# Nanobody changes at the surface of a HotDog ACOT-type domain

The surface covered by this nanobody (VHH) belongs to a bacterial HotDog ACOT-type domain-containing protein. It spans helix, strand and loop segments, and mixes hydrophobic side chains with acidic ones. All structures and binding outcomes described here are computed predictions, not measurements.

Target sequence: MQFFSRKWVKPEDLNANKTLFGGRLLGWIDEEAAIYAMCQLKDKKVVTKFMSEINFVSAATYGDVIEIGLKTLAFGRTSVTMQCEVRNKDTKQKILTVDKIVFVLLDEDGKPKPHGITMPE

Starting nanobody: EVQLVESGGGLVQPGRSLTLSCAASGFSLRNYVMGWYRQAPGKQRELVAAIVADDTKYADSVKGRFTISRDNAKNSIYLQMNSLRPEDTALYYCARLNLRYGQSYAVWGQGTQVTVSS

Here is the predicted structure of the unmutated complex.
Amino acid sequence: MQFFSRKWVKPEDLNANKTLFGGRLLGWIDEEAAIYAMCQLKDKKVVTKFMSEINFVSAATYGDVIEIGLKTLAFGRTSVTMQCEVRNKDTKQKILTVDKIVFVLLDEDGKPKPHGITMPE
Amino acid sequence: EVQLVESGGGLVQPGRSLTLSCAASGFSLRNYVMGWYRQAPGKQRELVAAIVADDTKYADSVKGRFTISRDNAKNSIYLQMNSLRPEDTALYYCARLNLRYGQSYAVWGQGTQVTVSS
Repeated sequence: MQFFSRKWVKPEDLNANKTLFGGRLLGWIDEEAAIYAMCQLKDKKVVTKFMSEINFVSAATYGDVIEIGLKTLAFGRTSVTMQCEVRNKDTKQKILTVDKIVFVLLDEDGKPKPHGITMPE
Repeated sequence: EVQLVESGGGLVQPGRSLTLSCAASGFSLRNYVMGWYRQAPGKQRELVAAIVADDTKYADSVKGRFTISRDNAKNSIYLQMNSLRPEDTALYYCARLNLRYGQSYAVWGQGTQVTVSS
């Protein structure tokens, strides 16, 4: 698991209970996961196909710095599957996990394209 | 085909309650950020409430009065609107938000009118 991104939780990021809104966090995760997939597949034409079970473990609040970690699980013919963990940077407390995020490589016509990658970098 | 269909709008008196419904078809809403937006005449469309899993967010103007909820079995979201005010008058839209781009690439319903007037 490599932690690539740090985000400071700001007041505008909060939900009704004054904690980081899960939708805001998932948007950050999708962005980082897409960049990770581009690096792994060496191509920018990736799209999010699937995001599996999202486990809300603990809250983050105003002023916290969080880290988004990603780990490759598998390569399919046209896809890469990864898992995600979000944690507090200082305490290392888990905030959220996503068991599987799947990206698909597309060709110029928007169709799935084989990538030939079998090993993560 | 992905579709969102809102219902439950109408004319109500100030202080009354109304429940909006949004039925989703063509996808399962359980893993998406879903939201209610509203647009009053001459104003920009604004977020009212959003939900993902059991996590919710509200506009300041509706906190304590409105409640968003989700029923995965019915593939639907709801907006319970209590203590309605004339300034809540708007066309209310259901949306499936894009995780990365938010409302810019959202899927929208056609809207349901809520009018709060004596």

Numbering runs sequentially along each chain and follows no antibody scheme. Each step changes binder residues in the working design, the best so far, and the changes are carried forward only if predicted binding improves.

## 1. Ala50 and Val52

The predicted verdict on Ala50 to Ile with Val52 to Gln is reduced binding. Both original CDR2 residues rest on target Phe21, and Val52 also meets target Gly22 and Leu26. The variant cannot be placed reliably on the target. Crowding or a polar amide on this hydrophobic patch may be responsible.

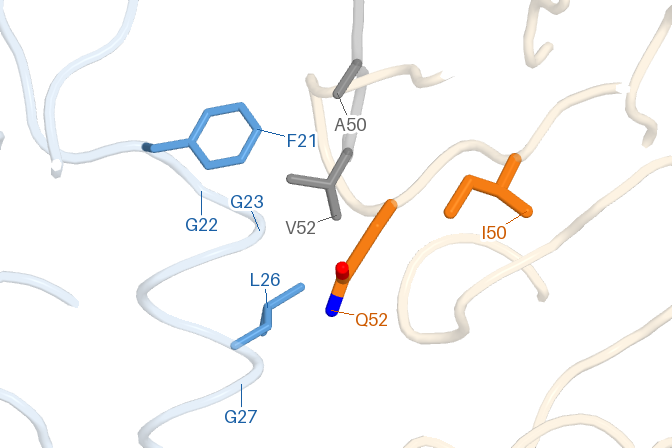
Val52 to Gln and Ala50 to Ile near target Phe21, Gly22 and Leu26, with old side chains gray, new ones orange and target residues blue. Here and below, any dashes link polar atoms that lie close in one sampled model; the description keeps to bonds found in a majority of the models.

## 2. Leu29, Asn31 and Leu99

Relative to the working design, Leu29 to Phe, Asn31 to Leu and Leu99 to Ile together are predicted to weaken binding. Beforehand, Asn31 hydrogen-bonds to the backbone of target Met51, Leu99 lies against target Asp30 and Met51, and Leu29 makes no lasting contact. No dependable complex emerges afterward. A leucine side chain cannot supply the hydrogen bond, which may contribute.

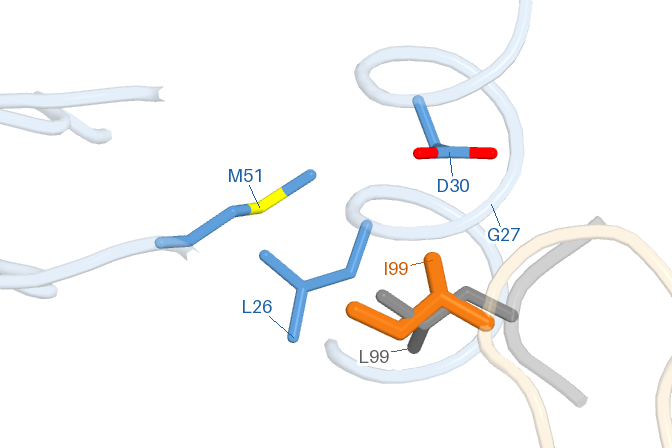
Leu99 to Ile near target Leu26, Asp30 and Met51.

## 3. Val33 and Tyr58

If the binder is given Val33 to Thr and Tyr58 to Lys, it is expected to bind worse. Val33 grazes target Gly23, and Tyr58 rests on target Ala16. The variant's position is uncertain, but more polar side chains plausibly suit these nonpolar contacts less well.

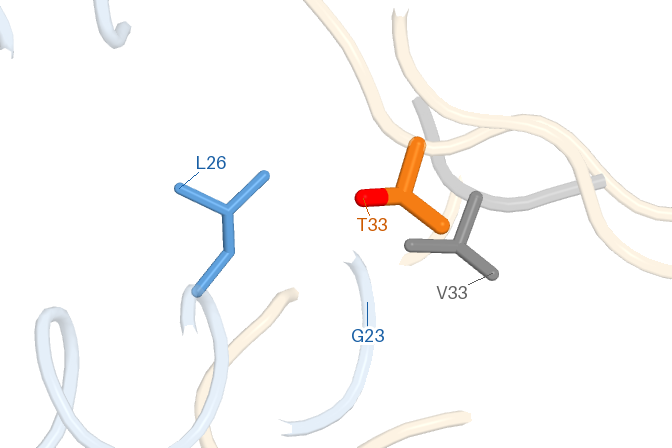
Val33 to Thr beside target Gly23 and Leu26.

## 4. Thr56 and Lys57

In the prediction, Thr56 to Trp and Lys57 to Ile loosen the binder's hold. Thr56 only brushes the target, whereas Lys57 hydrogen-bonds to the backbone of target Glu12 and lies across target Asn15 and Phe21. The new contacts cannot be assigned, although isoleucine lacks the amino group needed for that bond.

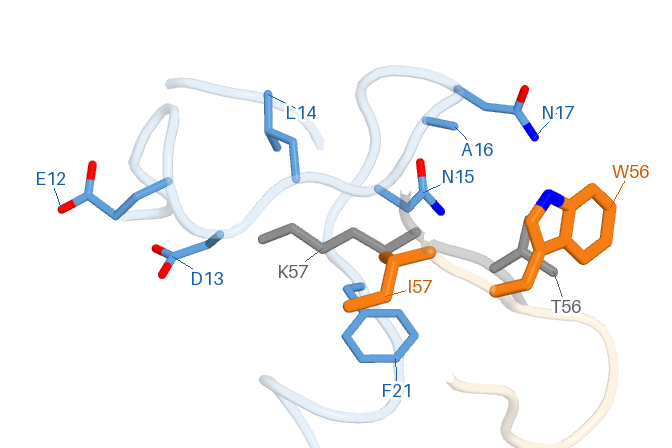
Lys57 to Ile and Thr56 to Trp near target Glu12, Asn15 and Phe21.

## 5. Ile51, Ala53 and Lys57

With Ile51 to Arg, Ala53 to Gly and Lys57 to Asn in place, modelled binding is weaker. Ile51 originally skims target Phe21, and Ala53 touches target Phe56. The variant has no reliable placement. The new charge, the missing methyl group or a shorter reach toward target Glu12 could each matter.

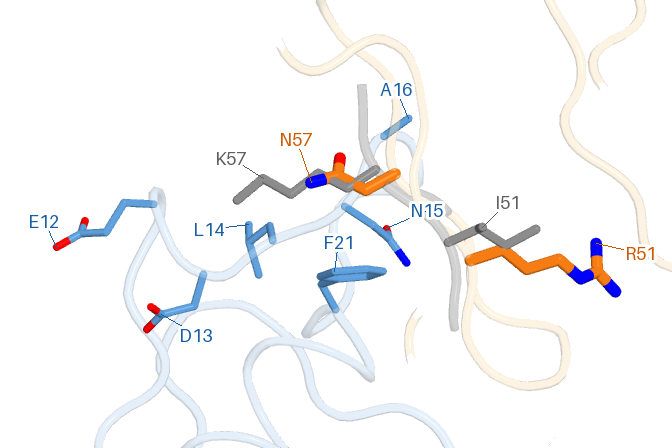
Lys57 to Asn and Ile51 to Arg near target Glu12 and Phe21.

## 6. Asp55, Thr56 and Leu99

The computed verdict on Asp55 to Met, Thr56 to Met and Leu99 to Val is reduced binding. Asp55 sits against target Phe21 and hydrogen-bonds to target Asn15 and the Gly22 backbone. No clear binding mode follows. Methionine is probably a poor substitute in those bonds, and valine may fall short of Leu99's contacts.

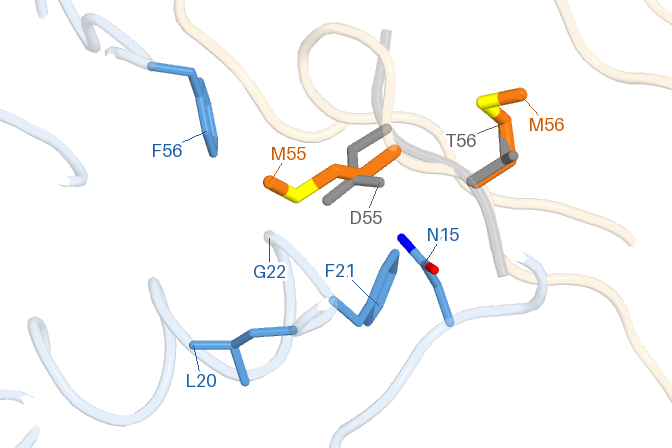
Asp55 to Met and Thr56 to Met near target Asn15, Phe21 and Gly22.

## 7. Lys57 and Tyr58

Relative to the working design, still the starting sequence, the variant with Lys57 to Trp and Tyr58 to Met is predicted to bind worse. The changes remove the amino group bonded to target Glu12 and the ring resting on target Ala16. Without a trustworthy complex, the cause remains open.

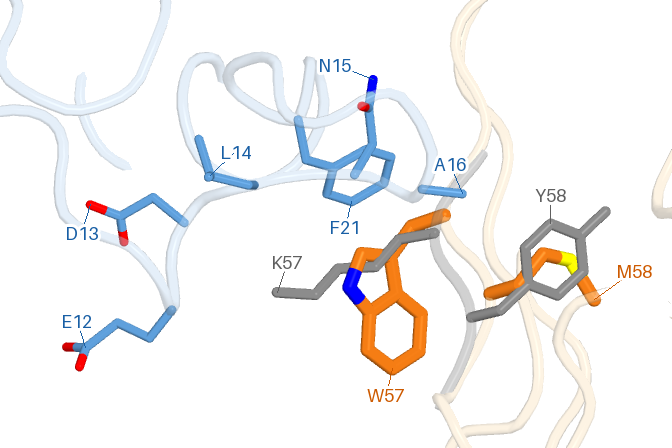
Lys57 to Trp and Tyr58 to Met near target Glu12, Ala16 and Phe21.

## 8. Val52, Ala53 and Asn98

Given Val52 to Ile, Ala53 to Lys and Asn98 to Arg, the binder is expected to bind better. Ile52 keeps valine's contacts with target Phe21, Gly22 and Leu26 and extends to Phe56. Lys53 retains packing on target Phe56, adding a salt bridge to Glu53 and a hydrogen bond to the Ile54 backbone. Position 98 has no persistent contact before or after.

Binder Asn31 gains bonds to the target backbone at Ser52 and Ile54, while binder Arg100 loses its salt bridge to target Asp30. Fuller packing and the new polar contacts seem to outweigh that loss. All three changes enter the working design.

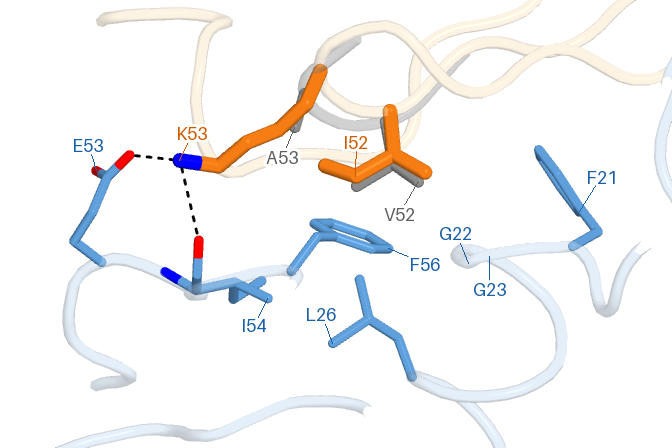
Val52 to Ile and Ala53 to Lys near target Phe21, Glu53, Ile54 and Phe56.

## 9. Ile52 and Tyr101

Ile52 to Val and Tyr101 to Trp weaken the binder's predicted grip. Valine gives up target Leu26 and Phe56. Trp101 keeps tyrosine's packing on target Glu31, Ala34 and Met38, and trades packing on Asp30 for Val46. The larger ring apparently does not compensate for the thinner contact at position 52.

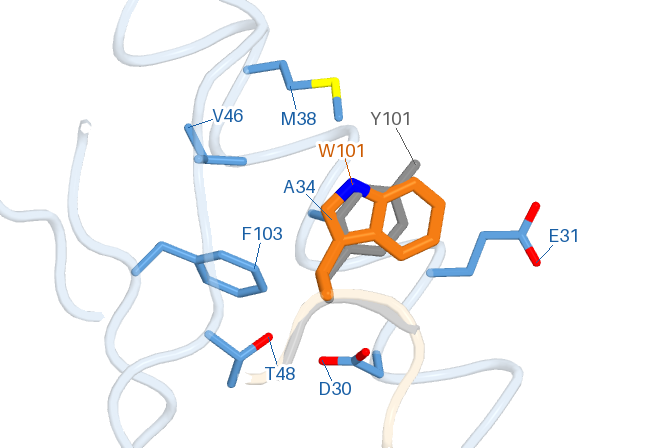
Tyr101 to Trp among target Glu31, Ala34, Met38 and Val46.

## 10. Lys53, Leu99 and Gly102

With Lys53 to His, Leu99 to Tyr and Gly102 to His in place, computed binding is weaker. His53 touches only target Phe56, losing the salt bridge and backbone bond. Tyr99 lies on target Thr48 and Met51 instead of Leu26 and Asp30, and position 102 remains marginal. Binder Asn31 also loses its bonds to the target backbone, suggesting wider disruption.

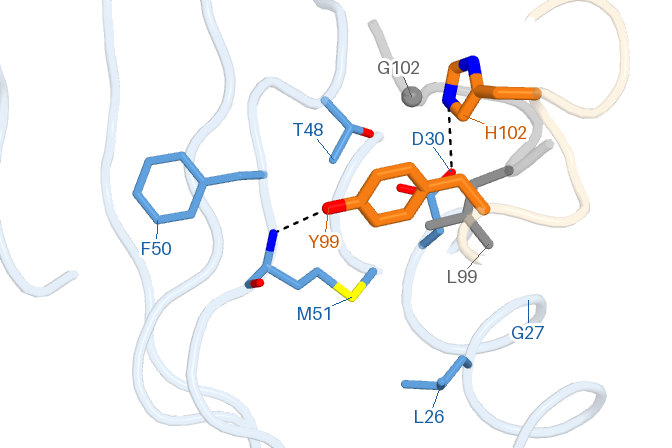
Leu99 to Tyr and Gly102 to His near target Asp30, Thr48 and Met51.

## 11. Lys57 and Gln103

The predicted result of Lys57 to Asn with Gln103 to Lys is reduced binding. In the working design, Lys57 bonds to the target backbone at Glu12 and Leu14, while Gln103 touches target Val47 and pairs backbones with Thr48. The variant finds no convincing placement. Asparagine may be too short to replace lysine here.

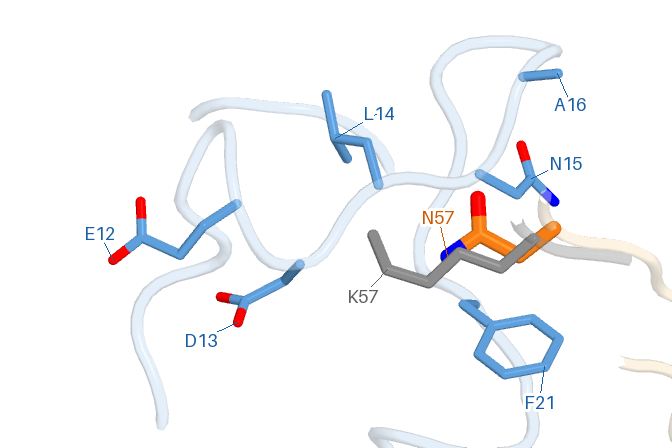
Lys57 to Asn near target Glu12, Leu14 and Phe21.

## 12. Ile52, Thr56 and Gly102

Relative to the working design, Ile52 to Thr, Thr56 to Val and Gly102 to Pro give far worse predicted binding. Beforehand, Ile52 covers the hydrophobic patch, Thr56 pairs backbones with target Ala16, and Gly102 grazes target Asp30 and Thr48. The new arrangement is unresolved. A hydroxyl on the patch and a proline constraining CDR3 are both plausible penalties.

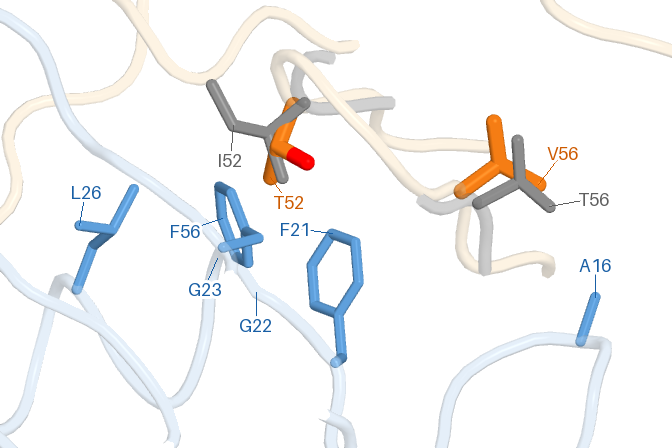
Ile52 to Thr and Thr56 to Val near target Ala16, Phe21 and Leu26.

## 13. Arg30 and Tyr101

If the binder receives Arg30 to Glu and Tyr101 to Thr, it is expected to bind worse. Charge reversal removes Arg30's salt bridge to target Glu53 and may add repulsion. Thr101 hydrogen-bonds to target Asp30 and Thr48 but, of the ring's packing partners, keeps only Ala34. Binder Asn31 again loses its bonds to the target backbone.

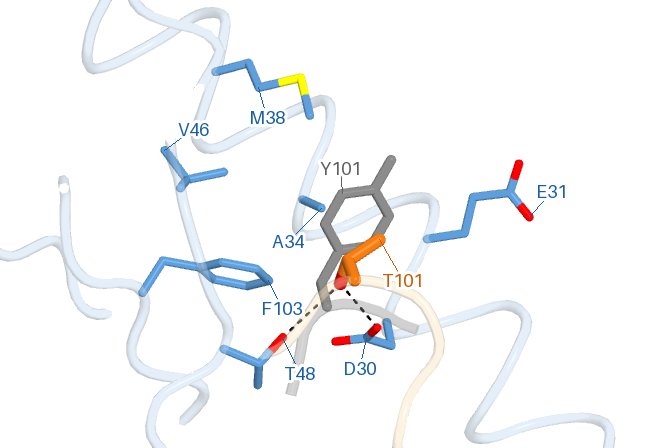
Tyr101 to Thr near target Asp30, Ala34, Met38 and Thr48.

## 14. Val33 and Leu99

Val33 to Leu and Leu99 to Phe make the binder's modelled hold far stronger. Leu33 settles onto target Phe21 and Gly23, which valine only skimmed. Phe99 keeps target Leu26 and Asp30 and adds Gly27. These helix glycines, lacking side chains, probably leave room that the larger residues fill.

In CDR3, Tyr101 gains hydrogen bonds to the target backbone at Lys44 and Val46, and the Gly102 backbone replaces that of Arg100 in bonding to target Asp30. Both changes are carried forward, their separate contributions unknown.

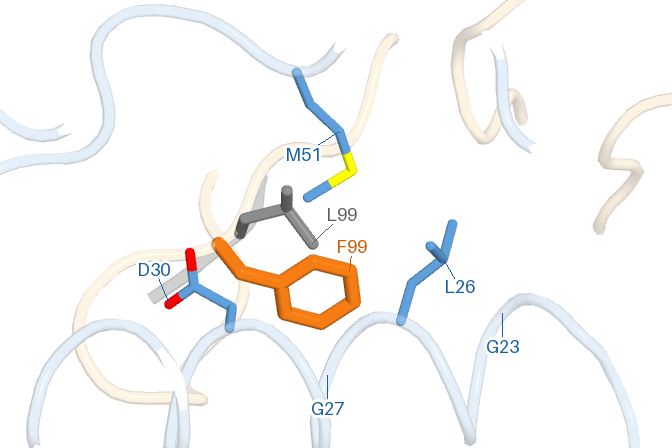
Leu99 to Phe beside target Leu26, Gly27 and Asp30.

## 15. Arg30 and Gly102

With Arg30 to Lys and Gly102 to His in place, predicted binding is far weaker. Despite its charge, Lys30 does not keep the salt bridge to target Glu53. His102 touches target Thr48 but loses glycine's backbone bond to target Asp30. Binder Tyr101 also loses its bonds to target Lys44 and Val46, suggesting that CDR3 has shifted.

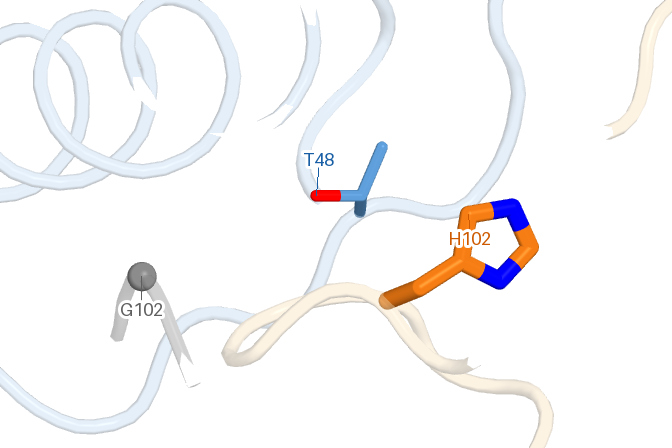
Gly102 to His near target Thr48, with the previous binder superimposed on the new pose.

## 16. Thr56 and Lys57

The computed verdict on Thr56 to Phe with Lys57 to Met is greatly reduced binding. Binder Phe56 keeps the backbone pairing with target Ala16 and adds packing there. Met57 still lies on target Phe21 but loses the bonds to the target's Glu12 and Leu14 backbone. Since packing survives, the missing amino group is the likelier cause.

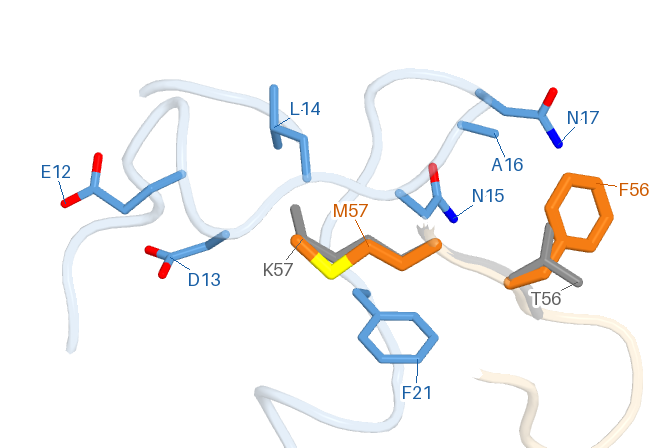
Lys57 to Met and Thr56 to Phe near target Glu12, Leu14, Ala16 and Phe21.

## 17. Tyr32 and Leu33

Relative to the working design, the variant with Tyr32 to Asp and Leu33 to Val is predicted to bind far worse. Neither residue at position 32 holds a target contact. Val33 keeps target Gly23 but no longer rests on Phe21, and binder Tyr101 loses target Ala34, Met38 and Lys44. Changes in CDR1 may therefore affect how CDR3 sits.

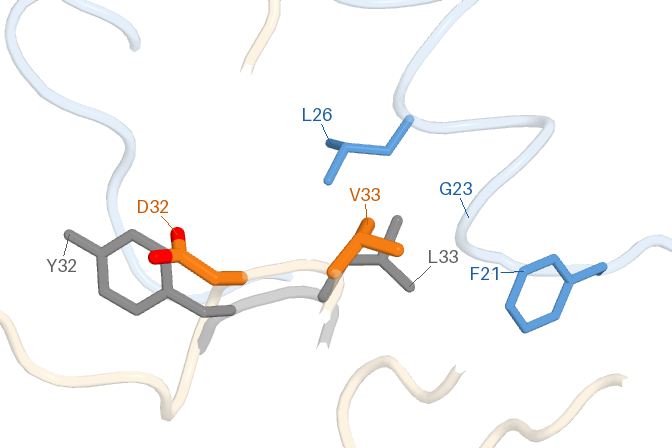
Leu33 to Val and Tyr32 to Asp with target Phe21, Gly23 and Leu26.

## 18. Ile52 and Phe99

Given Ile52 to Val and Phe99 to Leu, the binder is expected to bind far worse. Val52 loses target Leu26 and Phe56, and Leu99 loses target Gly27. The hydrogen bonds that binder Tyr101 and Gly102 gained in step 14 also disappear, although Leu33 remains. Full hydrophobic packing may help to position these polar contacts.

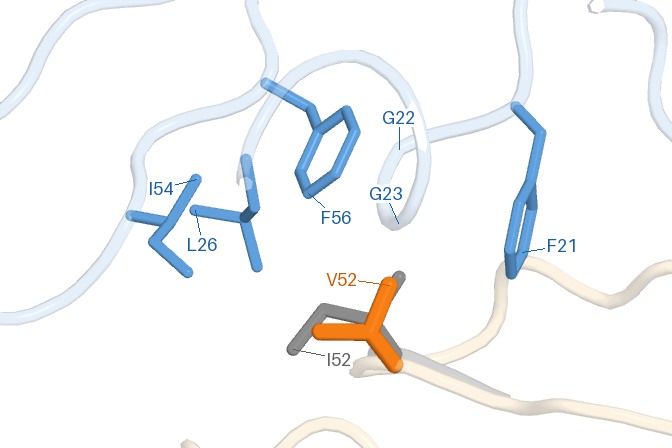
Ile52 to Val near target Phe21, Leu26 and Phe56.

## 19. Ser28 and Tyr32

Ser28 to Thr and Tyr32 to Glu strengthen the binder's predicted hold, and both are kept. Neither position steadily touches the target before or after, so the contacts do not explain the gain. Tolerance of an acid at position 32 hints that the loss in step 17 owes more to shortening Leu33.

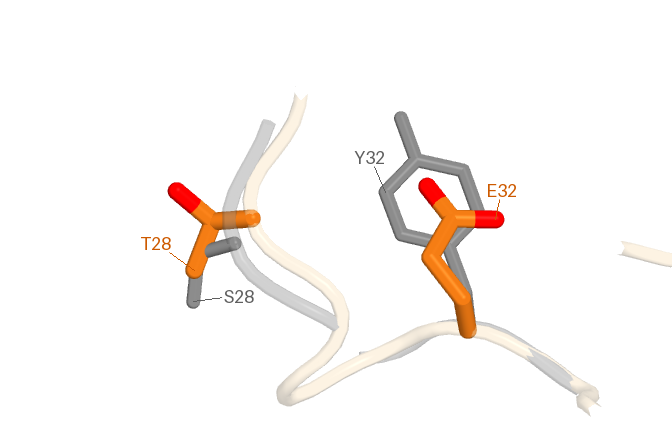
Ser28 to Thr and Tyr32 to Glu, with no target residue close enough to draw.

## The resulting design and what the target favors

The best design overall combines the changes of steps 8, 14 and 19. It is predicted to bind far better than the starting nanobody, with a confidently modelled interface.

Final nanobody: EVQLVESGGGLVQPGRSLTLSCAASGFTLRNELMGWYRQAPGKQRELVAAIIKDDTKYADSVKGRFTISRDNAKNSIYLQMNSLRPEDTALYYCARLRFRYGQSYAVWGQGTQVTVSS

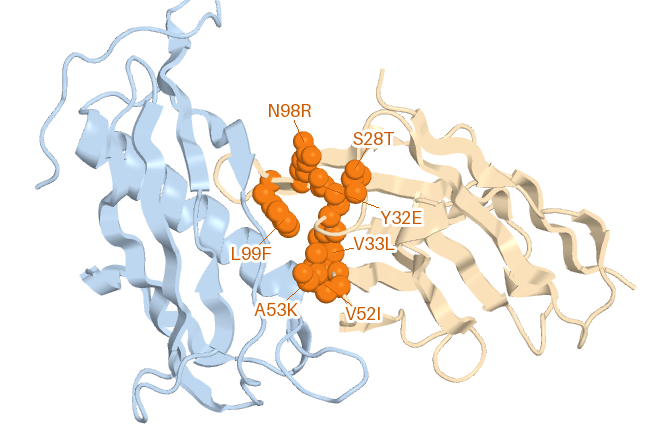
The final complex, with the target pale blue, the binder pale orange and side chains that differ from the start as orange spheres.

The predictions favor a well-filled hydrophobic centre, with binder Leu33, Ile52 and Phe99 covering target Phe21, Leu26, Phe56 and the nearby glycines. Polar contacts surround it. Binder Arg30 and Lys53 pair with target Glu53, while binder Asn31, Asp55 and Lys57 hydrogen-bond to the target backbone. In CDR3, Tyr101 offers a ring for target Ala34 and Met38 and a hydroxyl for the backbone beyond, and the backbone of the small Gly102 bonds to target Asp30.

Because the changes come in groups, individual preferences remain inferences. On that basis, the predictions disfavor smaller or more polar residues at binder positions 33, 52 and 99, and histidine or proline at 102. They also favor keeping binder Arg30, Tyr101 and especially Lys57, whose long, amino-tipped side chain is never replaced without a loss of predicted binding.